# Editing a minibinder against the thioesterase YigI

The target is the bacterial medium/long-chain acyl-CoA thioesterase YigI.

Target sequence: MKLSLPFLEHIGAELVSLSPEEAVLMIDVRDYHLQHLGYVHGGVISSLADNTGWYAVVANLPEDRTSVTIEIKVNYLKPAERGELVAKGKVLKMGKRVAFAVVEVWQGSELVAYATGTYAVLEFRSS

Starting binder sequence: MSEEKRELFRQAEALFEALEKAFPGRSGVESARRIAEYLIDEGYDEAARDLLAELRIARRLLQQ

Predicted starting complex, target first:
Amino acid sequence: MKLSLPFLEHIGAELVSLSPEEAVLMIDVRDYHLQHLGYVHGGVISSLADNTGWYAVVANLPEDRTSVTIEIKVNYLKPAERGELVAKGKVLKMGKRVAFAVVEVWQGSELVAYATGTYAVLEFRSS
Amino acid sequence: MSEEKRELFRQAEALFEALEKAFPGRSGVESARRIAEYLIDEGYDEAARDLLAELRIARRLLQQ
Repeated sequence: MKLSLPFLEHIGAELVSLSPEEAVLMIDVRDYHLQHLGYVHGGVISSLADNTGWYAVVANLPEDRTSVTIEIKVNYLKPAERGELVAKGKVLKMGKRVAFAVVEVWQGSELVAYATGTYAVLEFRSS
Repeated sequence: MSEEKRELFRQAEALFEALEKAFPGRSGVESARRIAEYLIDEGYDEAARDLLAELRIARRLLQQ
């Protein structure tokens, strides 16, 4: 399943791969992703992580379900720079009404951040 | 290896054994274990403790 999301397109995020086991997104970091000191803005990393977790969750949902983020917690371990950022999201548990996912954010061989997230599981086609 | 780091690894191992039993076959459990071990190895002790605590809460809420 490939979804076109205007916000992700705006920040230059691309879906690299998607399966029930893992979602992978990437950003090729440009100058407009950087804060004034030359590091990647934390909001870029958190947006990338949140969306990667969301994709991981929806890849495990039937067609009559969807998801929205309840909470995302990001730990920034190292500053990130221009170049590729790769986020890998995996579900820890698909509950009936809530799913829990873990996201790794890499730059090269460096883990620059990780995130944990809870996502609501909602009926998509019921009123 | 310091005593604090050894204790964190012990806590992590116990938790991940419980998570594997509670949520069998999920790649997210393996990823979380790798993150925890990386954090402990690299000296990110506060982040490691935070991750373990969050995973304990998630296990309780989602296993029920």

All structures and changes in binding described here are computed predictions, not laboratory measurements.

## Trial 1

Problem: What happens when Glu37Asp shortens an acidic side chain in the binder's second helix?

Solution: The variant performs about the same in silico. Glu37 has no lasting contact with the target, so there is little to lose. The variant cannot be placed on the target with confidence, however, which leaves Asp37's role uncertain. The starting design remains the current lead.

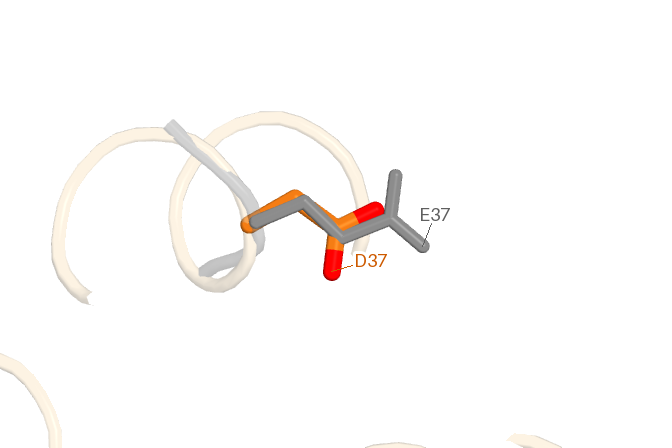
Glu37Asp, with the old side chain in gray and the new one in orange; target residues, blue in the close-ups, are too distant to appear here. Dashes in these pictures mark polar contacts in a single prediction; the text follows the consensus of the predictions, so the two can differ.

## Trial 2

Problem: How does the binder fare with Leu55Gln, which puts a polar amide in its third helix?

Solution: It underperforms the current lead in silico. Leu55 rests against the target's Phe100, whereas the glutamine variant has no reliable pose. An amide is probably a poor substitute for a hydrocarbon beside that aromatic ring. Leucine stays.

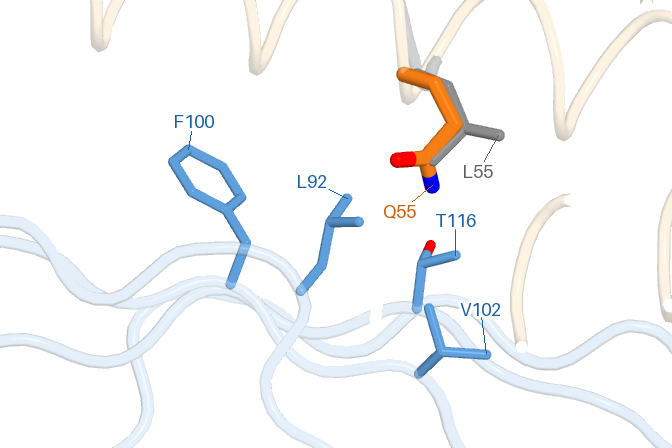
Leu55Gln beside the target's Leu92, Phe100, Val102 and Thr116.

## Trial 3

Problem: One turn earlier in the same helix, what does Leu51Glu do?

Solution: It yields a poorer predicted binder and is discarded. Leu51 lies against the target's Tyr114, and with glutamate there the binder's placement becomes uncertain. A likely reason is that burying a carboxylate means stripping away its water, a cost that leucine avoids.

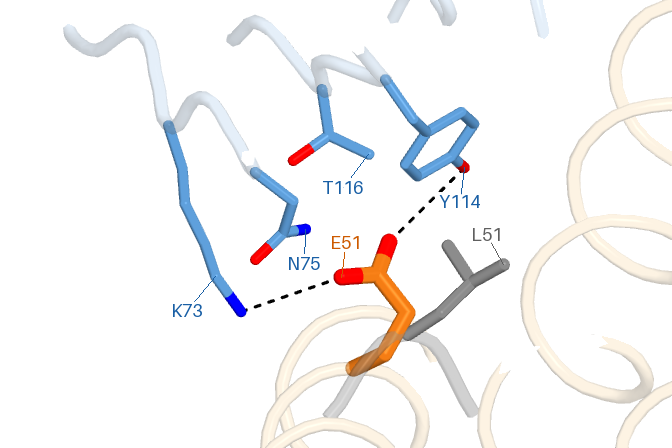
Leu51Glu with the target's Lys73, Asn75, Tyr114 and Thr116.

## Trial 4

Problem: Tyr44Ile replaces a ring in the loop between the binder's second and third helices. Does it matter?

Solution: Predicted binding is essentially unchanged. Tyr44 touches the target's Leu77, while the shorter isoleucine makes no consistent contact. That touch appears dispensable, but removing it gains nothing, and the current lead keeps tyrosine.

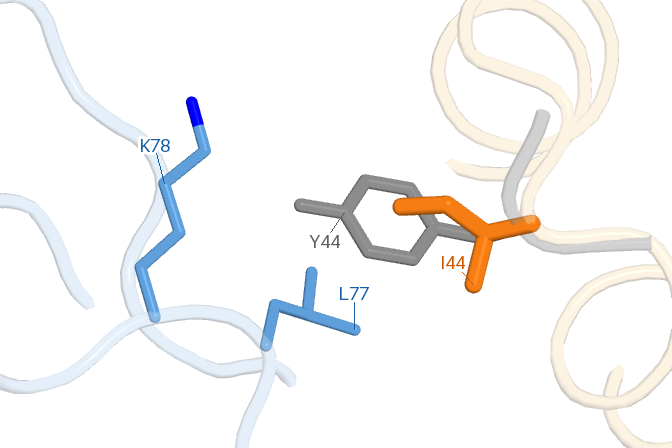
Tyr44Ile near the target's Leu77 and Lys78.

## Trial 5

Problem: What comes of lengthening an acid in the third helix with Asp50Glu?

Solution: The two designs are about level in silico. Asp50 forms a salt bridge with the target's Lys73, and Glu50 does the same. Lysine's long, flexible side chain can presumably meet either acid. The edit is not adopted.

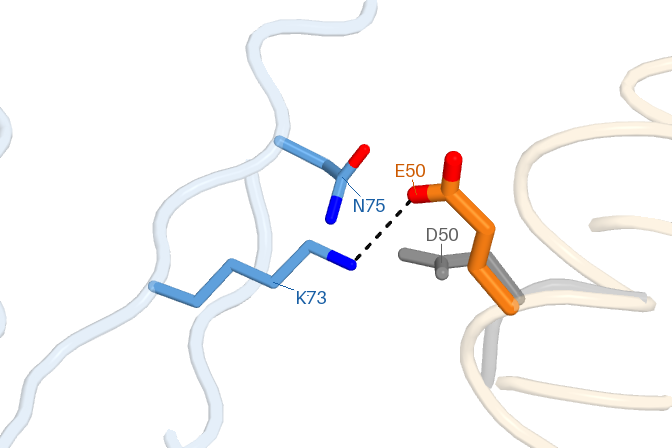
Asp50Glu facing the target's Lys73 and Asn75.

## Trial 6

Problem: Ala58Glu adds both size and charge to the third helix. How does the prediction respond?

Solution: The variant roughly ties with the current lead in silico. Glu58 touches the target's Phe100 just as alanine does, perhaps through its methylene groups. Elsewhere, the binder's Ser27 meets the target's Lys90 and its Glu54 forms a salt bridge with Lys73, while its Leu62 loses the target's Val98. These shifts may offset one another. Alanine is retained.

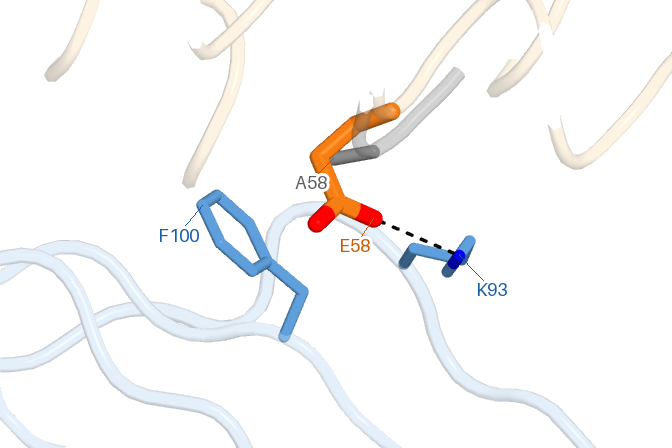
Ala58Glu alongside the target's Lys93 and Phe100.

## Trial 7

Problem: What if position 55 stays nonpolar but shrinks, as in Leu55Ala?

Solution: The result is a poorer predicted binder, so Leu55 stays. Where leucine reaches the target's Phe100, the alanine variant gives no dependable arrangement of the complex. Together with the glutamine trial, this suggests that the position needs both bulk and hydrophobic character.

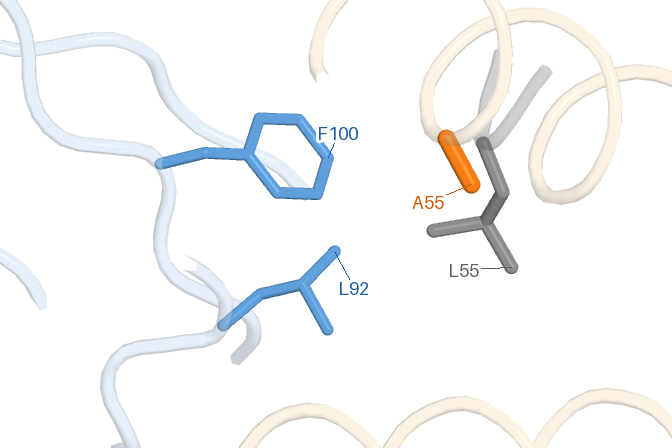
Leu55Ala next to the target's Leu92 and Phe100.

## Trial 8

Problem: Asp50Trp exchanges a small acid for a large aromatic ring. What follows?

Solution: The variant underperforms in silico and is set aside. Tryptophan cannot reproduce Asp50's salt bridge with the target's Lys73, and the pose becomes unreliable. Since glutamate is tolerated here, lost charge is a plausible cause, though the ring's bulk may also contribute.

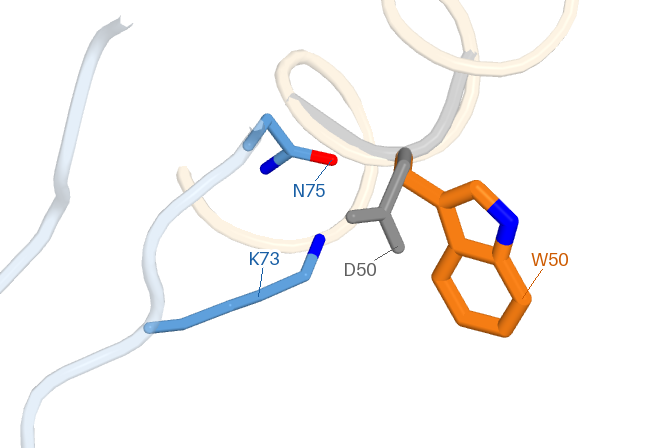
Asp50Trp with the target's Lys73 and Asn75.

## Trial 9

Problem: What is the effect of Arg26Gln, which removes a positive charge from the loop before the second helix?

Solution: This variant outperforms the current lead in silico and replaces it. Arg26 hydrogen-bonds to the target's Asn60 and leans on Leu92, while glutamine keeps only the Leu92 contact. Farther away, the binder's Glu54 gains a salt bridge with the target's Lys73, although that bridge also appears with Ala58Glu, without a net gain. Shedding a positive charge near the target's Lys93 may help, but the contacts do not settle the cause.

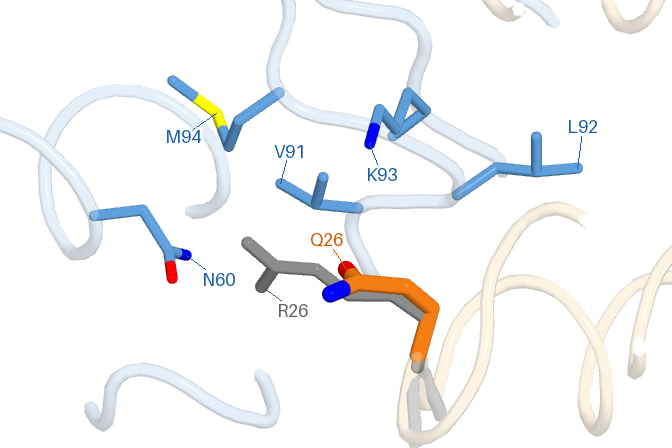
Arg26Gln among the target's Asn60, Val91, Leu92, Lys93 and Met94.

## Trial 10

Problem: How does Leu62Glu, near the end of the third helix, compare with the current lead?

Solution: It is a far poorer predicted binder. Leu62 nestles among the target's Lys93, Val98 and Phe100, and with glutamate no trustworthy pose emerges. The lysine might seem to invite an acid, but its hydrocarbon stem probably joins the valine and phenylalanine in a greasy patch better suited to leucine. The edit is dropped.

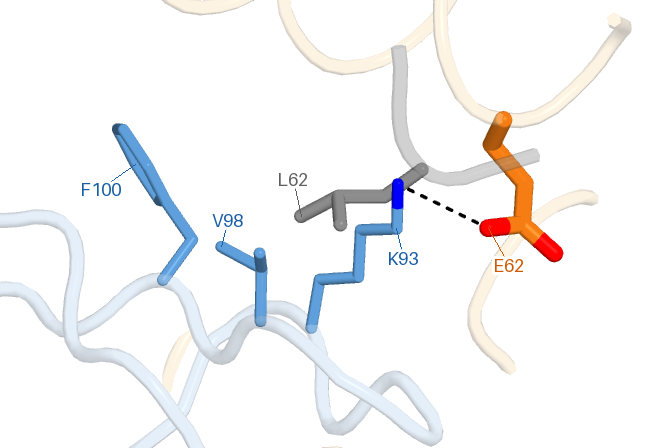
Leu62Glu against the target's Lys93, Val98 and Phe100.

## Trial 11

Problem: Ser27Pro places a rigid ring at the start of the second helix. What does that do?

Solution: It makes a better predicted binder, which becomes the current lead. Ser27 hydrogen-bonds to the backbone of the target's Glu21 and touches Lys90. Proline gives up the hydrogen bond and fits against both residues. It often suits a helix's first turn, and here it may also steady the neighbouring Gly28, whose backbone hydrogen-bonds to that of the target's Val91.

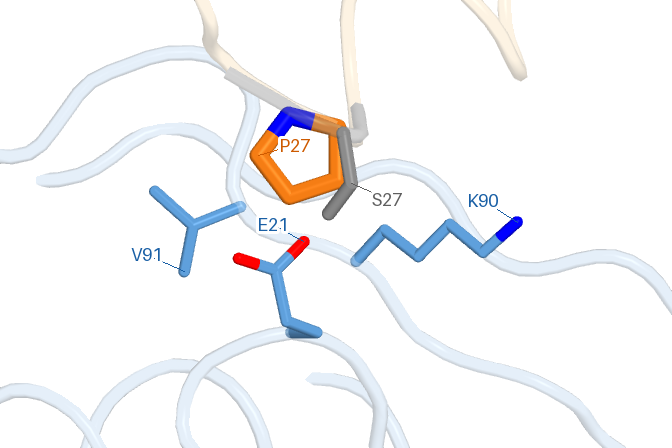
Ser27Pro near the target's Glu21, Lys90 and Val91.

## Trial 12

Problem: Does removing a single methylene from the third helix, through Glu54Asp, make a difference?

Solution: Yes, the variant outperforms the current lead in silico and is carried forward. Asp54 preserves glutamate's salt bridge with the target's Lys73 and hydrogen bond to Thr116, while its close packing shifts from Thr116 to Lys73. The binder's Asp50 gains a hydrogen bond to the target's Asn75, and Leu51 gains a backbone hydrogen bond with Tyr114, although Leu55 loses touch with Phe100. The shorter acid seems to let the helix settle differently against the target's strands.

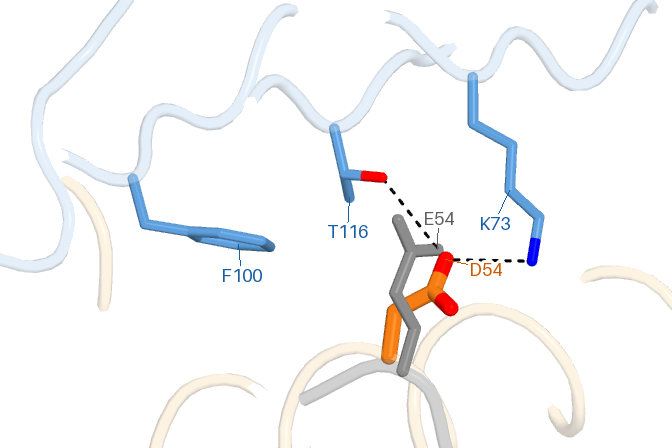
Glu54Asp with the target's Lys73, Phe100 and Thr116.

## Trial 13

Problem: What happens when Pro27His puts a different kind of ring at the start of the second helix?

Solution: The variant underperforms by a wide margin in silico. Histidine still touches the target's Glu21 but loses proline's contact with Lys90, and the distant hydrogen bond between the binder's Leu51 and the target's Tyr114 disappears. Larger than serine or proline, and lacking proline's backbone restraint, histidine may disturb the seating of the whole binder. Proline remains.

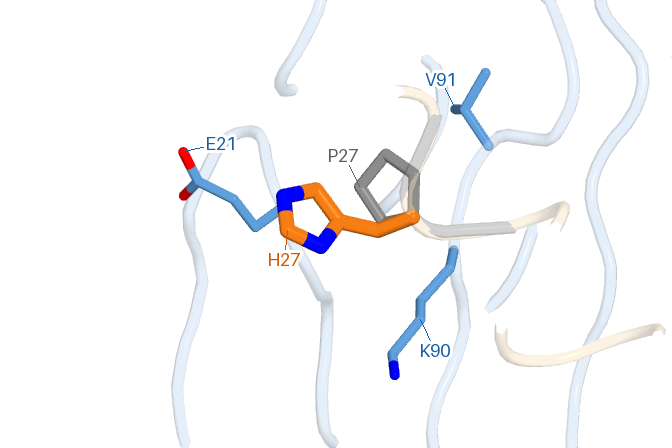
Pro27His beside the target's Glu21, Lys90 and Val91.

## Trial 14

Problem: Val29Met swaps a short, branched side chain in the second helix for a long, flexible one. How does it fare?

Solution: The methionine variant is a much poorer predicted binder, so valine is kept. Both side chains touch the target's Leu92. With methionine, however, the binder's Phe23 loses its own contact with Leu92, and Leu51 loses its hydrogen bond to the target's Tyr114. The extra length probably crowds a spot that valine already fills.

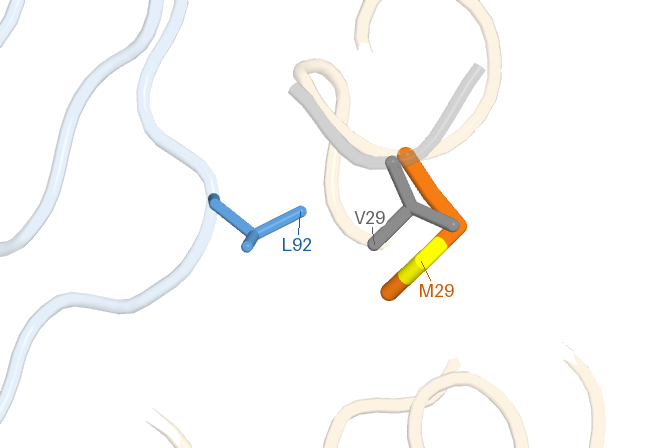
Val29Met next to the target's Leu92.

## Trial 15

Problem: Late in the second helix, what results from trimming a side chain with Leu39Val?

Solution: A better predicted binder results, and it takes over as the current lead. Like leucine, valine touches the target's Leu77 and Tyr114, so the differences lie elsewhere. The binder's Tyr38 gains hydrogen bonds to the target's Glu110 and the backbone of Leu111, and its Ala47 now meets Asn75. The binder's Asp54 fits less closely against Lys73 but keeps the salt bridge. A smaller side chain may let its neighbours approach the target.

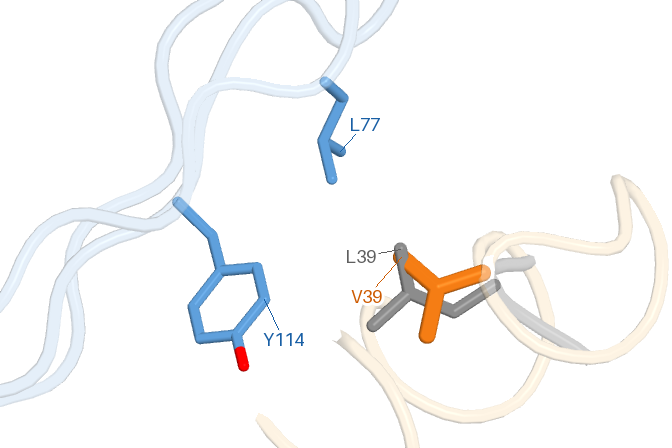
Leu39Val with the target's Leu77 and Tyr114.

## Trial 16

Problem: What changes when Glu46Gln neutralizes an acid early in the third helix?

Solution: In silico, the variant is on a par with the current lead. Neither side chain engages the target consistently. The binder's Asp54 regains its close fit against the target's Lys73, with no evident benefit, and Glu46 stays.

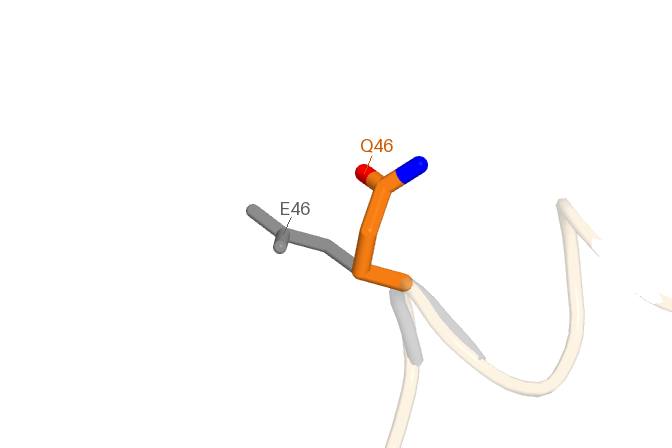
Glu46Gln, with no target residue near enough to be drawn.

## Trial 17

Problem: Leu61Ile moves a branch point in a side chain of the third helix. What is the consequence?

Solution: Predicted binding hardly moves, and the current lead stands. Unlike its neighbour Leu62, position 61 has no persistent contact with the target, whether it holds leucine or isoleucine.

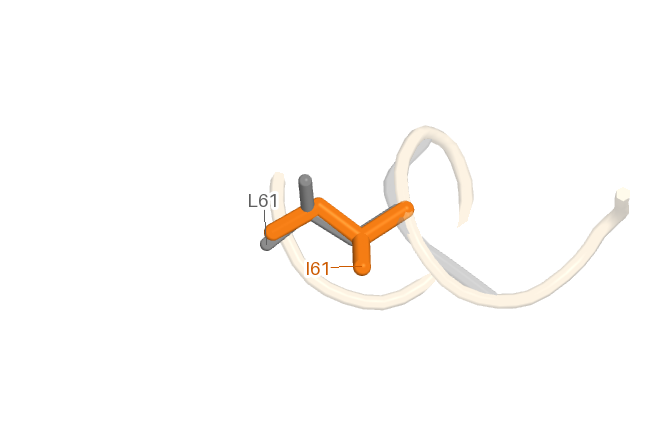
Leu61Ile, with no target residue in range.

## Trial 18

Problem: How does Gln63Leu, a hydrophobic substitution near the binder's C-terminus, affect the prediction?

Solution: The variant performs much like the current lead in silico and is not kept. Neither glutamine nor leucine settles against the target, so the added nonpolar surface apparently finds no partner.

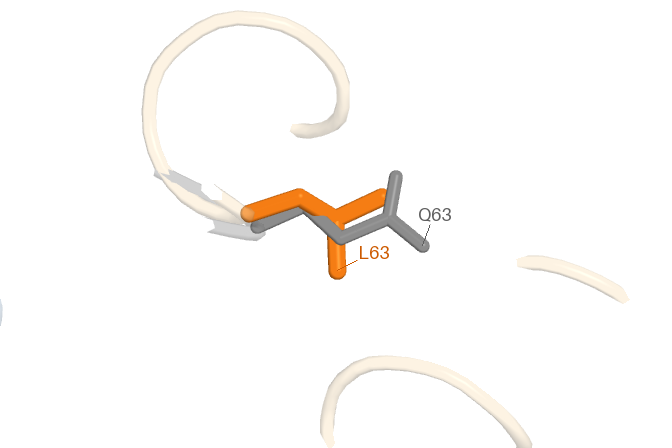
Gln63Leu, without any nearby target residue to show.

## Trial 19

Problem: Leu51Phe keeps position 51 hydrophobic while enlarging it. How does that turn out?

Solution: It underperforms heavily in silico, and leucine is retained. Phe51 touches the target's Thr116 as well as Tyr114, but Leu51's backbone hydrogen bond with Tyr114 is gone. The binder's Val29, Ala47 and Asp50 also lose their packing against the target's Leu92, Asn75 and Lys73, respectively, while Tyr38 gains a hydrogen bond to the target's Lys78. The ring probably wedges the surfaces out of register. With the glutamate result, this points to a nonpolar site of limited size.

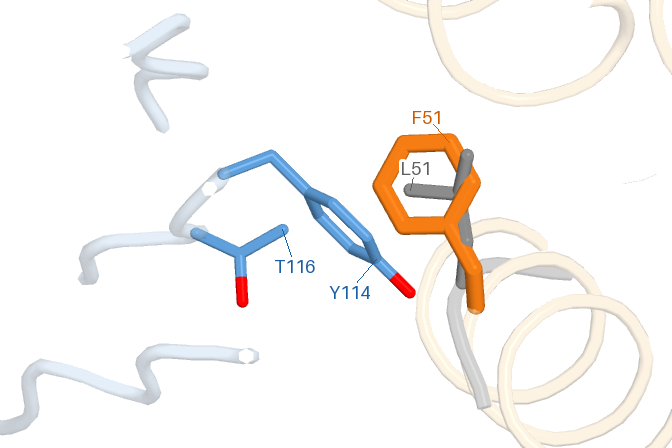
Leu51Phe against the target's Tyr114 and Thr116.

## The resulting design

The best design carries Arg26Gln/Ser27Pro/Leu39Val/Glu54Asp. It is a far better predicted binder than the starting design, and its interface is modelled with confidence.

Final binder sequence: MSEEKRELFRQAEALFEALEKAFPGQPGVESARRIAEYVIDEGYDEAARDLLADLRIARRLLQQ

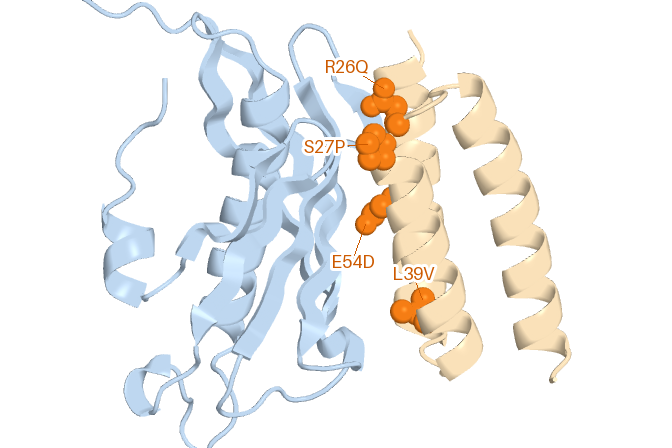
The whole final complex, with the target in pale blue, the binder in pale orange and the side chains that differ from the start as orange spheres.

## What this target wants from a binder

The predictions favor well-fitted hydrophobic side chains along the target's strands: binder Val29 at Leu92, Val39 at Leu77 and Tyr114, Leu51 at Tyr114, and Leu62 at Lys93, Val98 and Phe100. Leucine is also preferred at binder position 55, though its Phe100 contact does not persist in the final model.

Facing the target's Lys73, they favor acids. Aspartate or glutamate serves at binder position 50, and aspartate is preferred at 54, where it also hydrogen-bonds to the target's Thr116. Around the start of the second helix, they favor neutral Gln26 and compact, rigid Pro27. The final model also has hydrogen bonds from the binder's Gly28, Ser31 and Tyr38 to the target's Val91, Glu104 and Glu110, respectively, though no trial edits these positions.

The predictions argue against acids at binder positions 51 and 62, a polar or tiny side chain at 55, and bulkier replacements at 27, 29, 50 and 51, namely histidine, methionine, tryptophan and phenylalanine. The edits tried at 37, 44, 46, 58, 61 and 63 make little difference. Overall, the models favor a close fit over added bulk, as every retained edit either shortens a side chain or stiffens the backbone.